# Side-chain changes in a minibinder against a haloacid dehalogenase

## The starting interface

The starting design was a 67-residue minibinder that lay against a haloacid dehalogenase from Gammaproteobacteria, using helix 1, helix 3 and its C-terminal loop. All structures and binding changes described here were predicted by computation, and none was measured.

Target sequence: MRLIIFDIDGTLVSGASSEARFARFLWQQGALGLRQLAAFAWFTLRYLPRFGRHVMQKNKAYLSGHSERHIADLATRFVAEVLPEVLSPAVVERLRHHQQAGDRVVLLSGTPQFIADALAEALEVREAIGARCCTENGVFTAAPPRRHPYGPTKIDAAETLAAHAKLPLDEAVAFGDSINDAYLFRVVGEAIAVEPDRRLSREAVGAGWEIITGQASPMA

Starting binder sequence: SINLSEKQKKLFDYVTNEAANFLSYVFGIPFETLKEIASKFGIGGDYDQDSLDGYLDEVMDDPDFWN

Folding the sequences together gives this model.
């Protein structure tokens, strides 16, 4: 039994990210008004010096003013109505194969926790770690996320998942698509690059990590 | 106006391009329309992919950039 860690965006979800797709879903539901747009713009200007090029990944201010319960209900609908058509068949097949083998499958992503949770439920995955967005009295604020698994901080989240599973991280399998996943890849037992970006592709070739596409299953 | 370093200018251009892509996707506004609006306010610049890749490679080795 091994811990099997799947990234969501660019790995399980192809094309546009789950977060961008969810923001579009909120717009279509009438849930993005001037308050959310102003908060999003203000966050970018206020936090650009602090977060640099990562400011867009940290910007969860489009949630500002919404109740946690309402957003969770919308995320459940979003995962049921939107995400099934954009899941990578090849990656889902690898996920199901590990589940059938009795491995501990988990999700680890920078997408908001409520999206990761809804997707985990739909895939019959027992645990997911995503970005923990700030709330106050059950309502989202414009503050940066309290926990955001991204780049090297994915290692801390992966250690938490490993501890919960009571399985060693250095024997785990990790699936990811971006150079931001390389930090995790370097500490697990087996790394699988899914349609990797240019910089992850370069490291995967040098390190001998498996590279797969999101279409047909790779040849053995 | 603010006197920005070459690295700060590249960062600002990168972030504004990312914001325009996000807004284009979310609202269905053509990307070029957003870039035209941004250019009226002096926002955005030309990207040289090879130069940007070199910049990103440099900052990936800087631990302060992640925190």
């Amino acid at each position: 039994m091994r811990l099997i860690i799947f990234d969501i965006d660019g790995t399980l979800v192809s094309g546009a990210s789950s977060e961008a797709r969810f923001a579009r879903f909120l717009w279509q539901q009438g849930a993005l008004g001037l308050r959310q747009l102003a908060a999003f713009a203000w966050f970018t200007l206020r936090y650009l010096p602090r977060f640099g090029r990562h400011v867009m990944q940290k910007n969860k201010a489009y949630l500002s003013g919404h109740s946690e319960r309402h957003i969770a209900d919308l995320a459940t609908r979003f995962v049921a109505e939107v995400l099934p058509e954009v899941l990578s068949p090849a990656v889902v097949e690898r996920l199901r194969h590990h589940q059938q083998a009795g491995d501990r499958v988990v999700l680890l992503s920078g997408t908001p926790q409520f999206i990761a949770d809804a997707l985990a439920e739909a895939l019959e995955v027992r645990e997911a770690i995503g970005a923990r967005c700030c709330t106050e009295n059950g309502v989202f604020t414009a503050a940066p996320p309290r926990r955001h698994p991204y780049g090297p901080t994915k290692i801390d989240a992966a250690e938490t998942l490993a501890a919960h599973a009571k399985l060693p991280l250095d024997e785990a399998v990790a699936f990811g698509d971006s150079i931001n996943d390389a930090y995790l890849f370097r500490v697990v037992g087996e790394a699988i690059a899914v349609e990797p970006d240019r910089r992850l592709s370069r490291e995967a070739v040098g390190a001998g990590w498996e590279i797969i596409t999101g279409q047909a299953s790779p040849m053995a | 106006s603010i006197n920005l370093s070459e690295k700060q200018k590249k960062l600002f251009d990168y972030v504004t391009n990312e914001a325009a892509n996000f807004l284009s996707y979310v609202f269905g506004i053509p990307f070029e329309t957003l870039k035209e609006i941004a250019s009226k306010f002096g926002i955005g610049g030309d990207y040289d992919q090879d130069s940007l890749d070199g910049y990103l490679d440099e900052v990936m080795d800087d631990p302060d950039f992640w925190n």

Helix 1 made mostly nonpolar contacts. Its L11, F12, Y14, V15 and A19 covered a patch formed by target L48, G52, R53, V55 and M56. Farther along, binder F22, Y25, V26 and F27 met a surface that included target A20, A23, W27, L37 and F40. On helix 3, binder D53 formed a salt bridge with target R198, and binder D57 paired with target R199 and R202. In the loop, binder W66 rested among target H54, Y150, G151, P152 and Y183.

## Helix 1 and the arginine-facing side of helix 3

Trial 1 combined Y14F and Y25M, under which predicted binding to the target was worse. Binder Y14 had rested on target R53, and binder Y25 on target A16, A20, R21 and R24. Both changes removed a hydroxyl, and the second also removed a ring. The variant could not be placed reliably, so the cause remained unclear, and the starting design stayed the baseline.

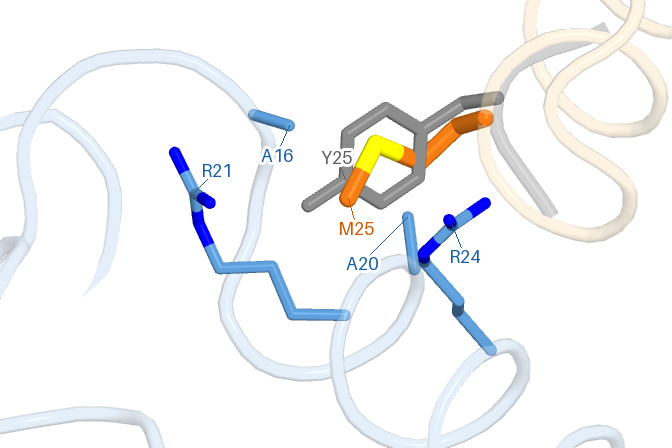
Y25M beside target A16, A20, R21 and R24, with the old side chain in gray, the new one in orange and target residues in blue. The close-ups each come from a single predicted structure, whose polar contacts are dashed; the text goes by what most predictions agree on, which may be fewer bonds.

Under V26K and D57S in trial 2, the computed affinity moved sharply downward. No dependable bound arrangement emerged. Lysine put a long, charged chain where binder V26 had touched the small, nonpolar target A23, while serine removed the charge that had paired binder D57 with target R199 and R202. Either change could have caused the loss, and neither was kept.

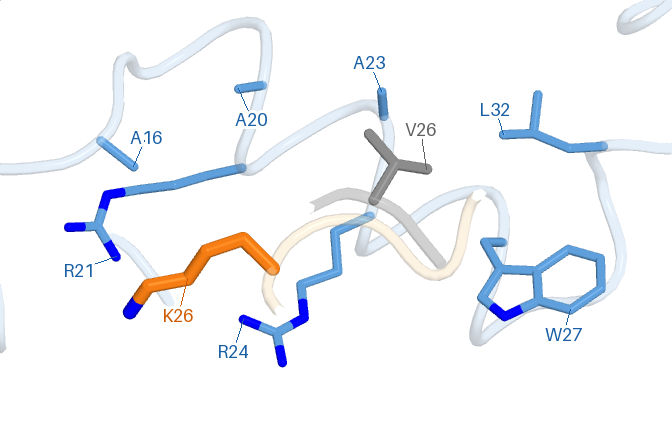
V26K laid onto the earlier design's pose, near target A20, A23, R24 and W27.

The variant in trial 3, with Y25D and S51D, was predicted to be a better binder than the baseline. Binder D25 still touched target A16 and A20, and position 51, previously without a steady partner, gained a salt bridge to target R198. The binder also shifted, bringing its E18 against target M56 and Q57 and loosening some loop contacts. Added negative charge plausibly suited these arginine-bearing surfaces, although the two contributions could not be separated. Both changes were carried forward.

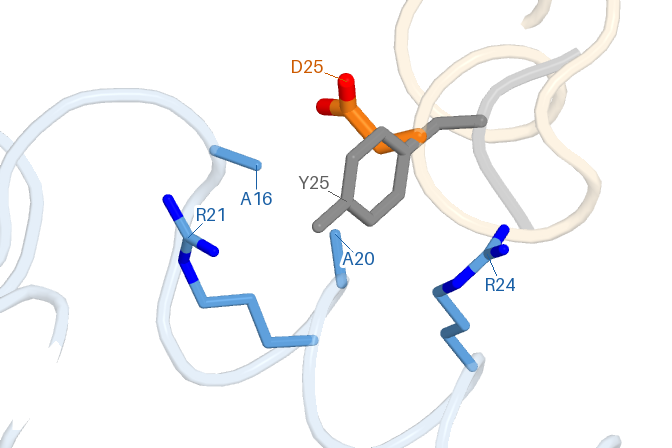
Y25D with target A16, A20, R21 and R24.

Following F12I and G54E in trial 4, the complex showed improved predicted binding. Binder I12 only grazed target L48, where phenylalanine had made fuller contact. Binder E54 lay along target R199 and formed a salt bridge with target R202, which glycine could not do. That pairing may have outweighed the losses, including a salt bridge between binder D50 and target R198, but neither change was tested alone. The double variant became the baseline.

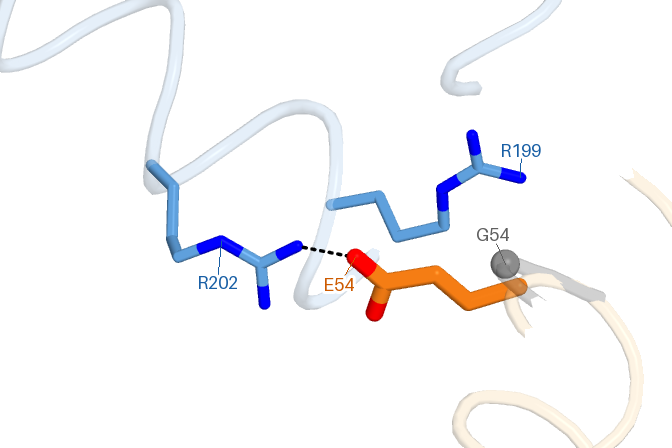
G54E with target R199 and R202.

## The C-terminal loop and the helical contacts

In trial 5, the variant with E18Q and W66F roughly kept its predicted affinity. Binder Q18 touched target M56 as glutamate had, suggesting that this contact needed no charge. Binder F66 stayed on target P49 but lost tryptophan's hydrogen bond to that residue's backbone and its contact with target L48. These losses appeared to cost little, and the baseline was retained.

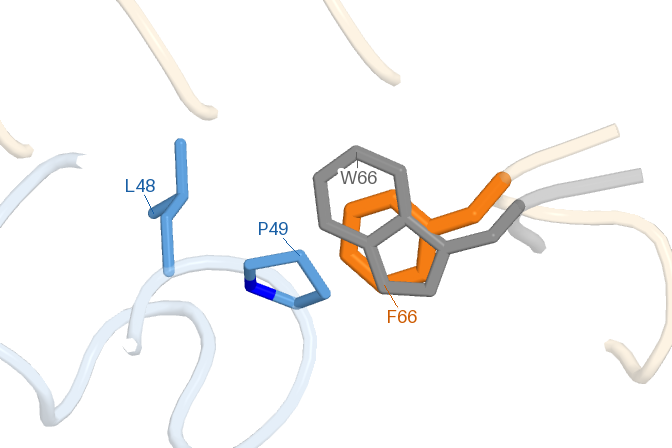
W66F with target L48 and P49.

The binder with L11F and D53M, in trial 6, was a far weaker predicted hit than the baseline. Its position on the target was uncertain. Binder L11 had fitted against target L48, G52 and R53, where a rigid ring may have been too bulky. Methionine at binder position 53 gave up salt bridges to target R53 and R199 and added length. The pairing left open whether size or charge mattered.

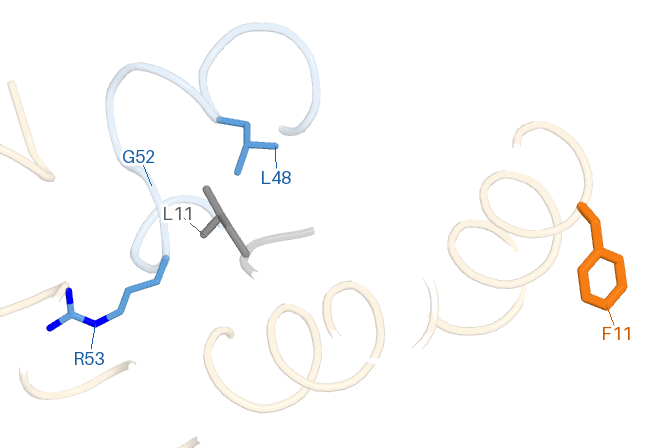
L11F laid onto the earlier design's pose, against target L48, G52 and R53.

Under D25E in trial 7, predicted binding was essentially unaffected. The longer side chain kept its contacts with target A16 and A20 and reached target R24 to form a salt bridge. An added ion pair can be offset by the cost of shedding water and ordering a flexible chain, which may have happened here. The baseline kept D25.

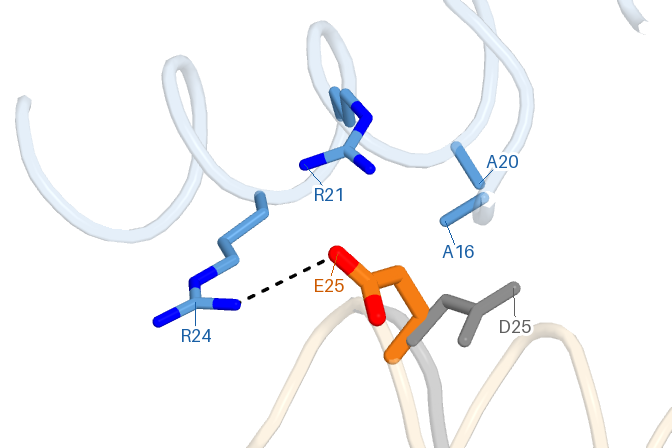
D25E with target A16, A20, R21 and R24.

Trial 8 introduced F27A and D50A, and the modelled affinity moved steeply downward. Binder F27 had nestled against target W27 and L37, and binder D50 had touched target R198. Alanine removed a large hydrophobic surface at one site and a charge near arginine at the other. Loss of the ring was a plausible cause, but the changes were not separated and the variant had no trustworthy pose.

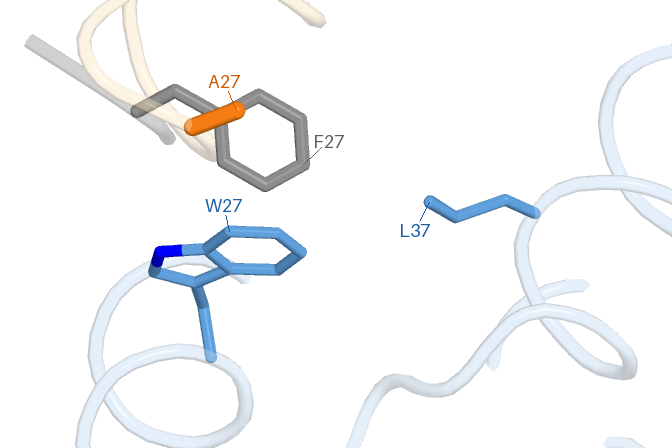
F27A with target W27 and L37.

The W66I variant in trial 9 was predicted to be about as good a binder as the baseline. Binder residue 66 left target L48 and P49 for target T153, while neighbouring binder F65 picked up contacts with target H54 and K58. The loop seemed able to exchange one resting place for another at little cost. The change was not adopted.

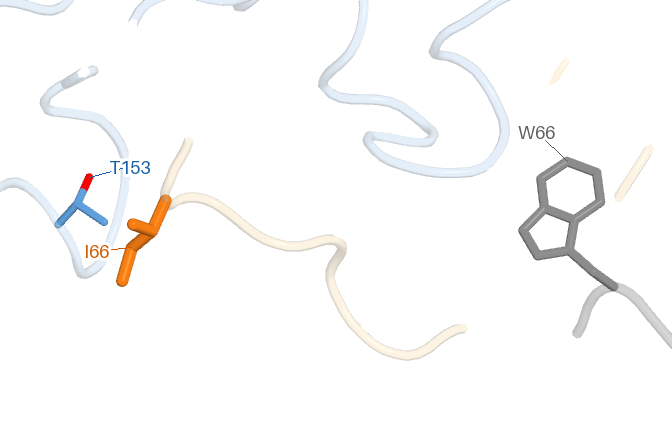
W66I near target T153, with the old binder laid onto the new pose.

Following D48S and D51E in trial 10, the complex showed impaired predicted binding. Binder D48, in the loop before helix 3, and binder D51 had both formed salt bridges with target R198, whereas neither replacement held a steady contact. The pose shifted, and binder D53 lost its bridges to target R53 and R199. Glutamate preserved the charge but not the pairing, suggesting that placement of the acids mattered. Both aspartates were retained.

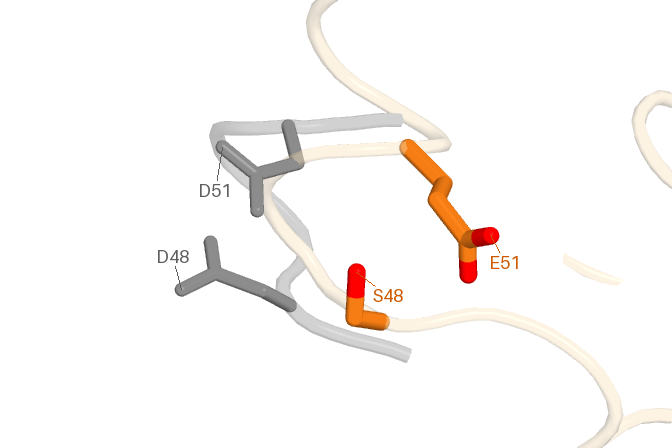
D48S and D51E, with the old binder laid onto the new pose and no target residue close enough to be drawn.

Trial 11 tested W66F alone, and the variant approximately kept its computed affinity. This time the phenylalanine settled on target Y150, G151, P152 and T153, away from target L48 and P49. Together with trials 5 and 9, this suggested that binder position 66 accepted several hydrophobic side chains without depending on one site. W66 remained in the baseline.

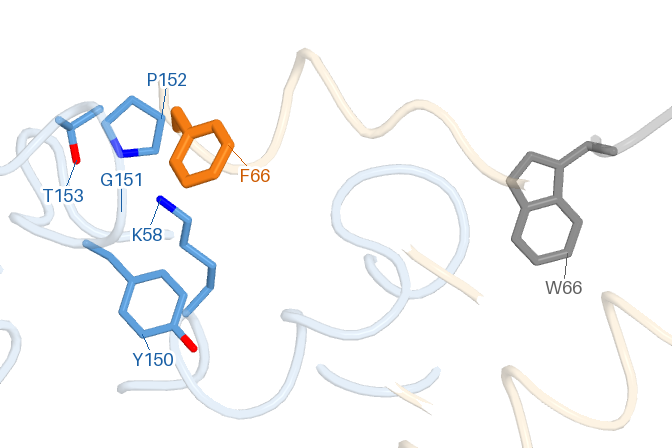
W66F near target K58, Y150, G151, P152 and T153, with the old binder laid onto the new pose.

## The nonpolar face of helix 1 and the acids of helix 3

In trial 12, the binder with V26Q was a much weaker predicted hit than the baseline. Valine had sat against target A23, and with glutamine no reliable complex was obtained. Because this change came alone, the loss could be assigned to binder position 26. The likely reading was that the site suited a compact, nonpolar side chain and accommodated a longer, polar one poorly.

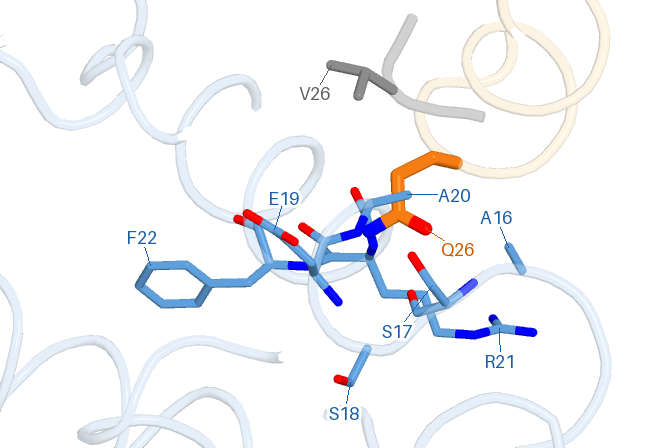
V26Q laid onto the earlier design's pose, near target residues A16 through F22.

Under D53A in trial 13, predicted binding to the target was better. Binder D53 had formed salt bridges with target R53 and R199. Alanine simply rested against target R53, which gained a hydrogen bond from binder Y14. A small, neutral residue may have eased crowding among the acids of helix 3, while binder D57 paired with both arginines. Charge loss at this position therefore seemed unlikely to explain trial 6 by itself. D53A joined the baseline.

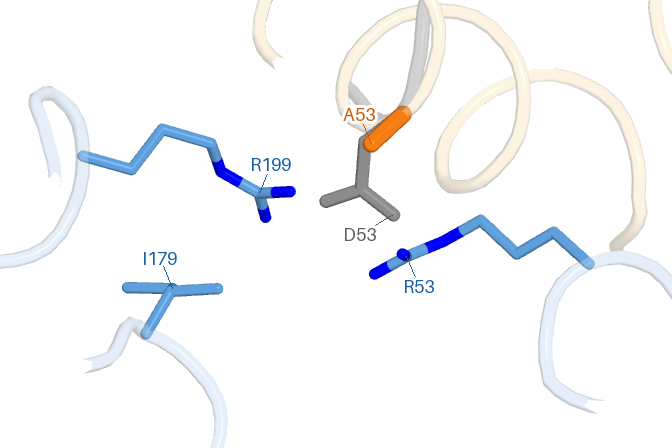
D53A with target R53, I179 and R199.

With V15A and V26Y in trial 14, the expected affinity moved far downward. The binder no longer had a well-defined placement. Binder V15 had contacted target L48, V55 and M56, a patch that alanine would fill less completely. Tyrosine put a large ring where valine had met target A23, consistent with the size limit inferred from trial 12, though either change could have contributed.

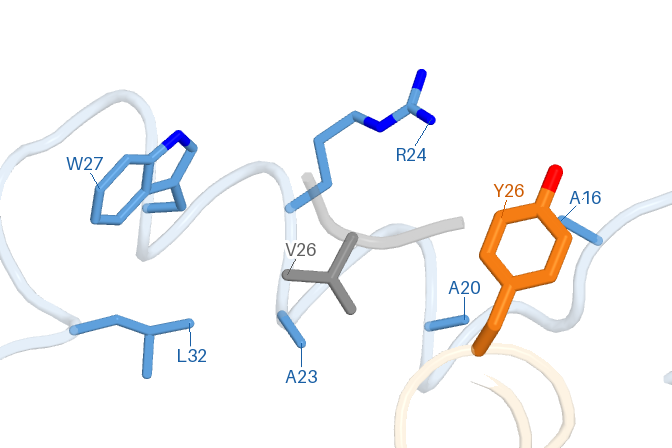
V26Y laid onto the earlier design's pose, near target A20, A23, R24, W27 and L32.

The S24K and D50N variant of trial 15 was predicted to be a worse binder than the baseline. Binder position 24 had no steady target contact before or after, and position 50 only brushed target R198 in both forms, so direct contacts did not explain the result. Both changes made the binder less negative, which may have weakened its attraction to the target's arginines. Neither was kept.

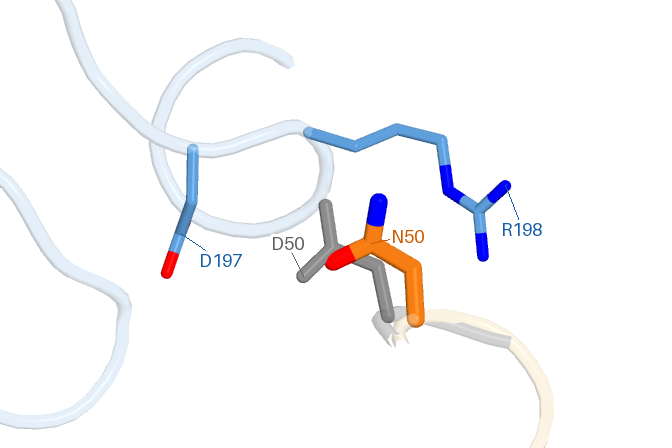
D50N with target D197 and R198.

Following L11N and V26E in trial 16, the complex showed severely impaired predicted binding. No credible pose was found. Asparagine replaced the leucine lying on target L48, G52 and R53, and glutamate replaced the valine on target A23. Both probably placed polar groups where nonpolar contact was preferred, suggesting that the value of negative charge depended on its location.

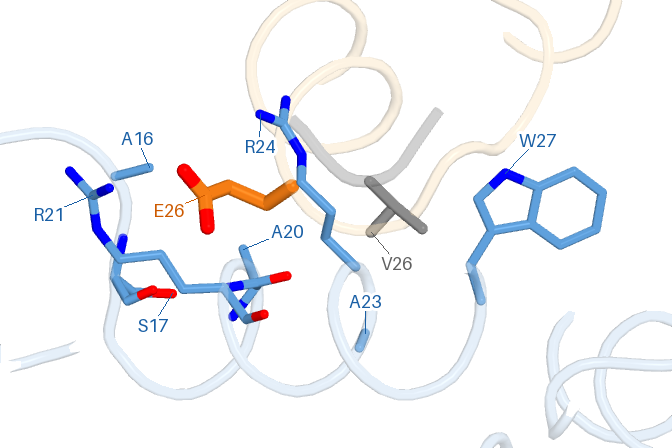
V26E laid onto the earlier design's pose, near target A20, R21, A23, R24 and W27.

In trial 17, the variant with V15D and D51K lost much of its predicted affinity. Aspartate brought a charge to the hydrophobic patch of target L48, V55 and M56, and lysine reversed the charge that had paired with target R198. Charge burial and repulsion were both reasonable explanations, but the bound geometry was too uncertain to distinguish them. The baseline stood.

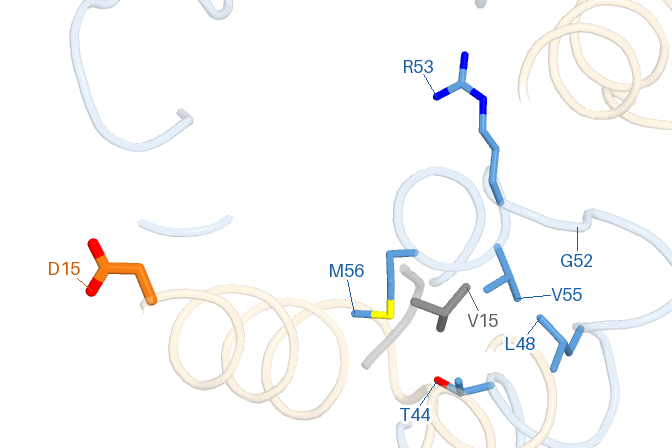
V15D laid onto the earlier design's pose, near target T44, L48, V55 and M56.

## The whole interface

The best design was that of trial 13, which carried F12I, D53A and G54E together with Y25D and S51D. It was predicted to bind far better than the starting design, and its interface was modelled with confidence.

Final binder sequence: SINLSEKQKKLIDYVTNEAANFLSDVFGIPFETLKEIASKFGIGGDYDQDDLAEYLDEVMDDPDFWN

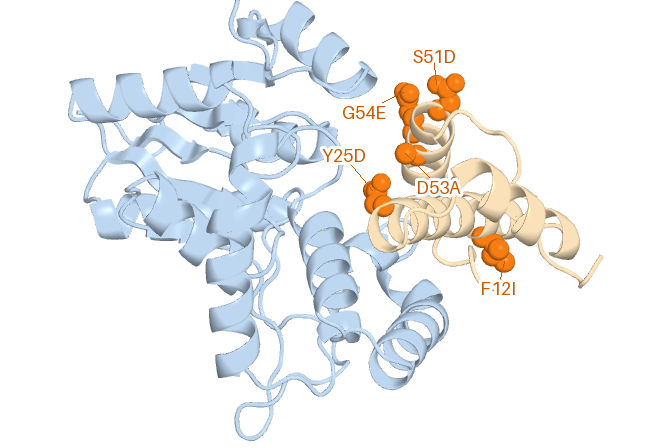
The whole final complex, with the target in pale blue, the binder in pale orange and side chains that differ from the start as orange spheres.

The predictions favored a closely fitted hydrophobic face on helix 1: binder L11 and V15 on the patch around target L48, binder F22 on target A20 and F40, binder V26 on target A23, and binder F27 on target W27 and L37. The case for a compact, nonpolar residue was clearest at position 26. Evidence for positions 11, 15 and 27 came from paired changes, and binder F22 was never varied.

On and just before helix 3, the predictions favored acids placed to meet arginines: binder D48 and D51 for target R198, binder E54 for target R202, and binder D57 for target R53 and R199. Alanine was preferred to aspartate at binder position 53, despite the salt bridges it gave up. Binder position 25 accepted either acid, and position 66 accepted tryptophan, phenylalanine or isoleucine. The predictions disfavored variants that enlarged, trimmed or added polarity to the nonpolar contacts at binder positions 11, 15, 26 and 27, and those that removed or reversed the charges of binder D48, D51 and D57.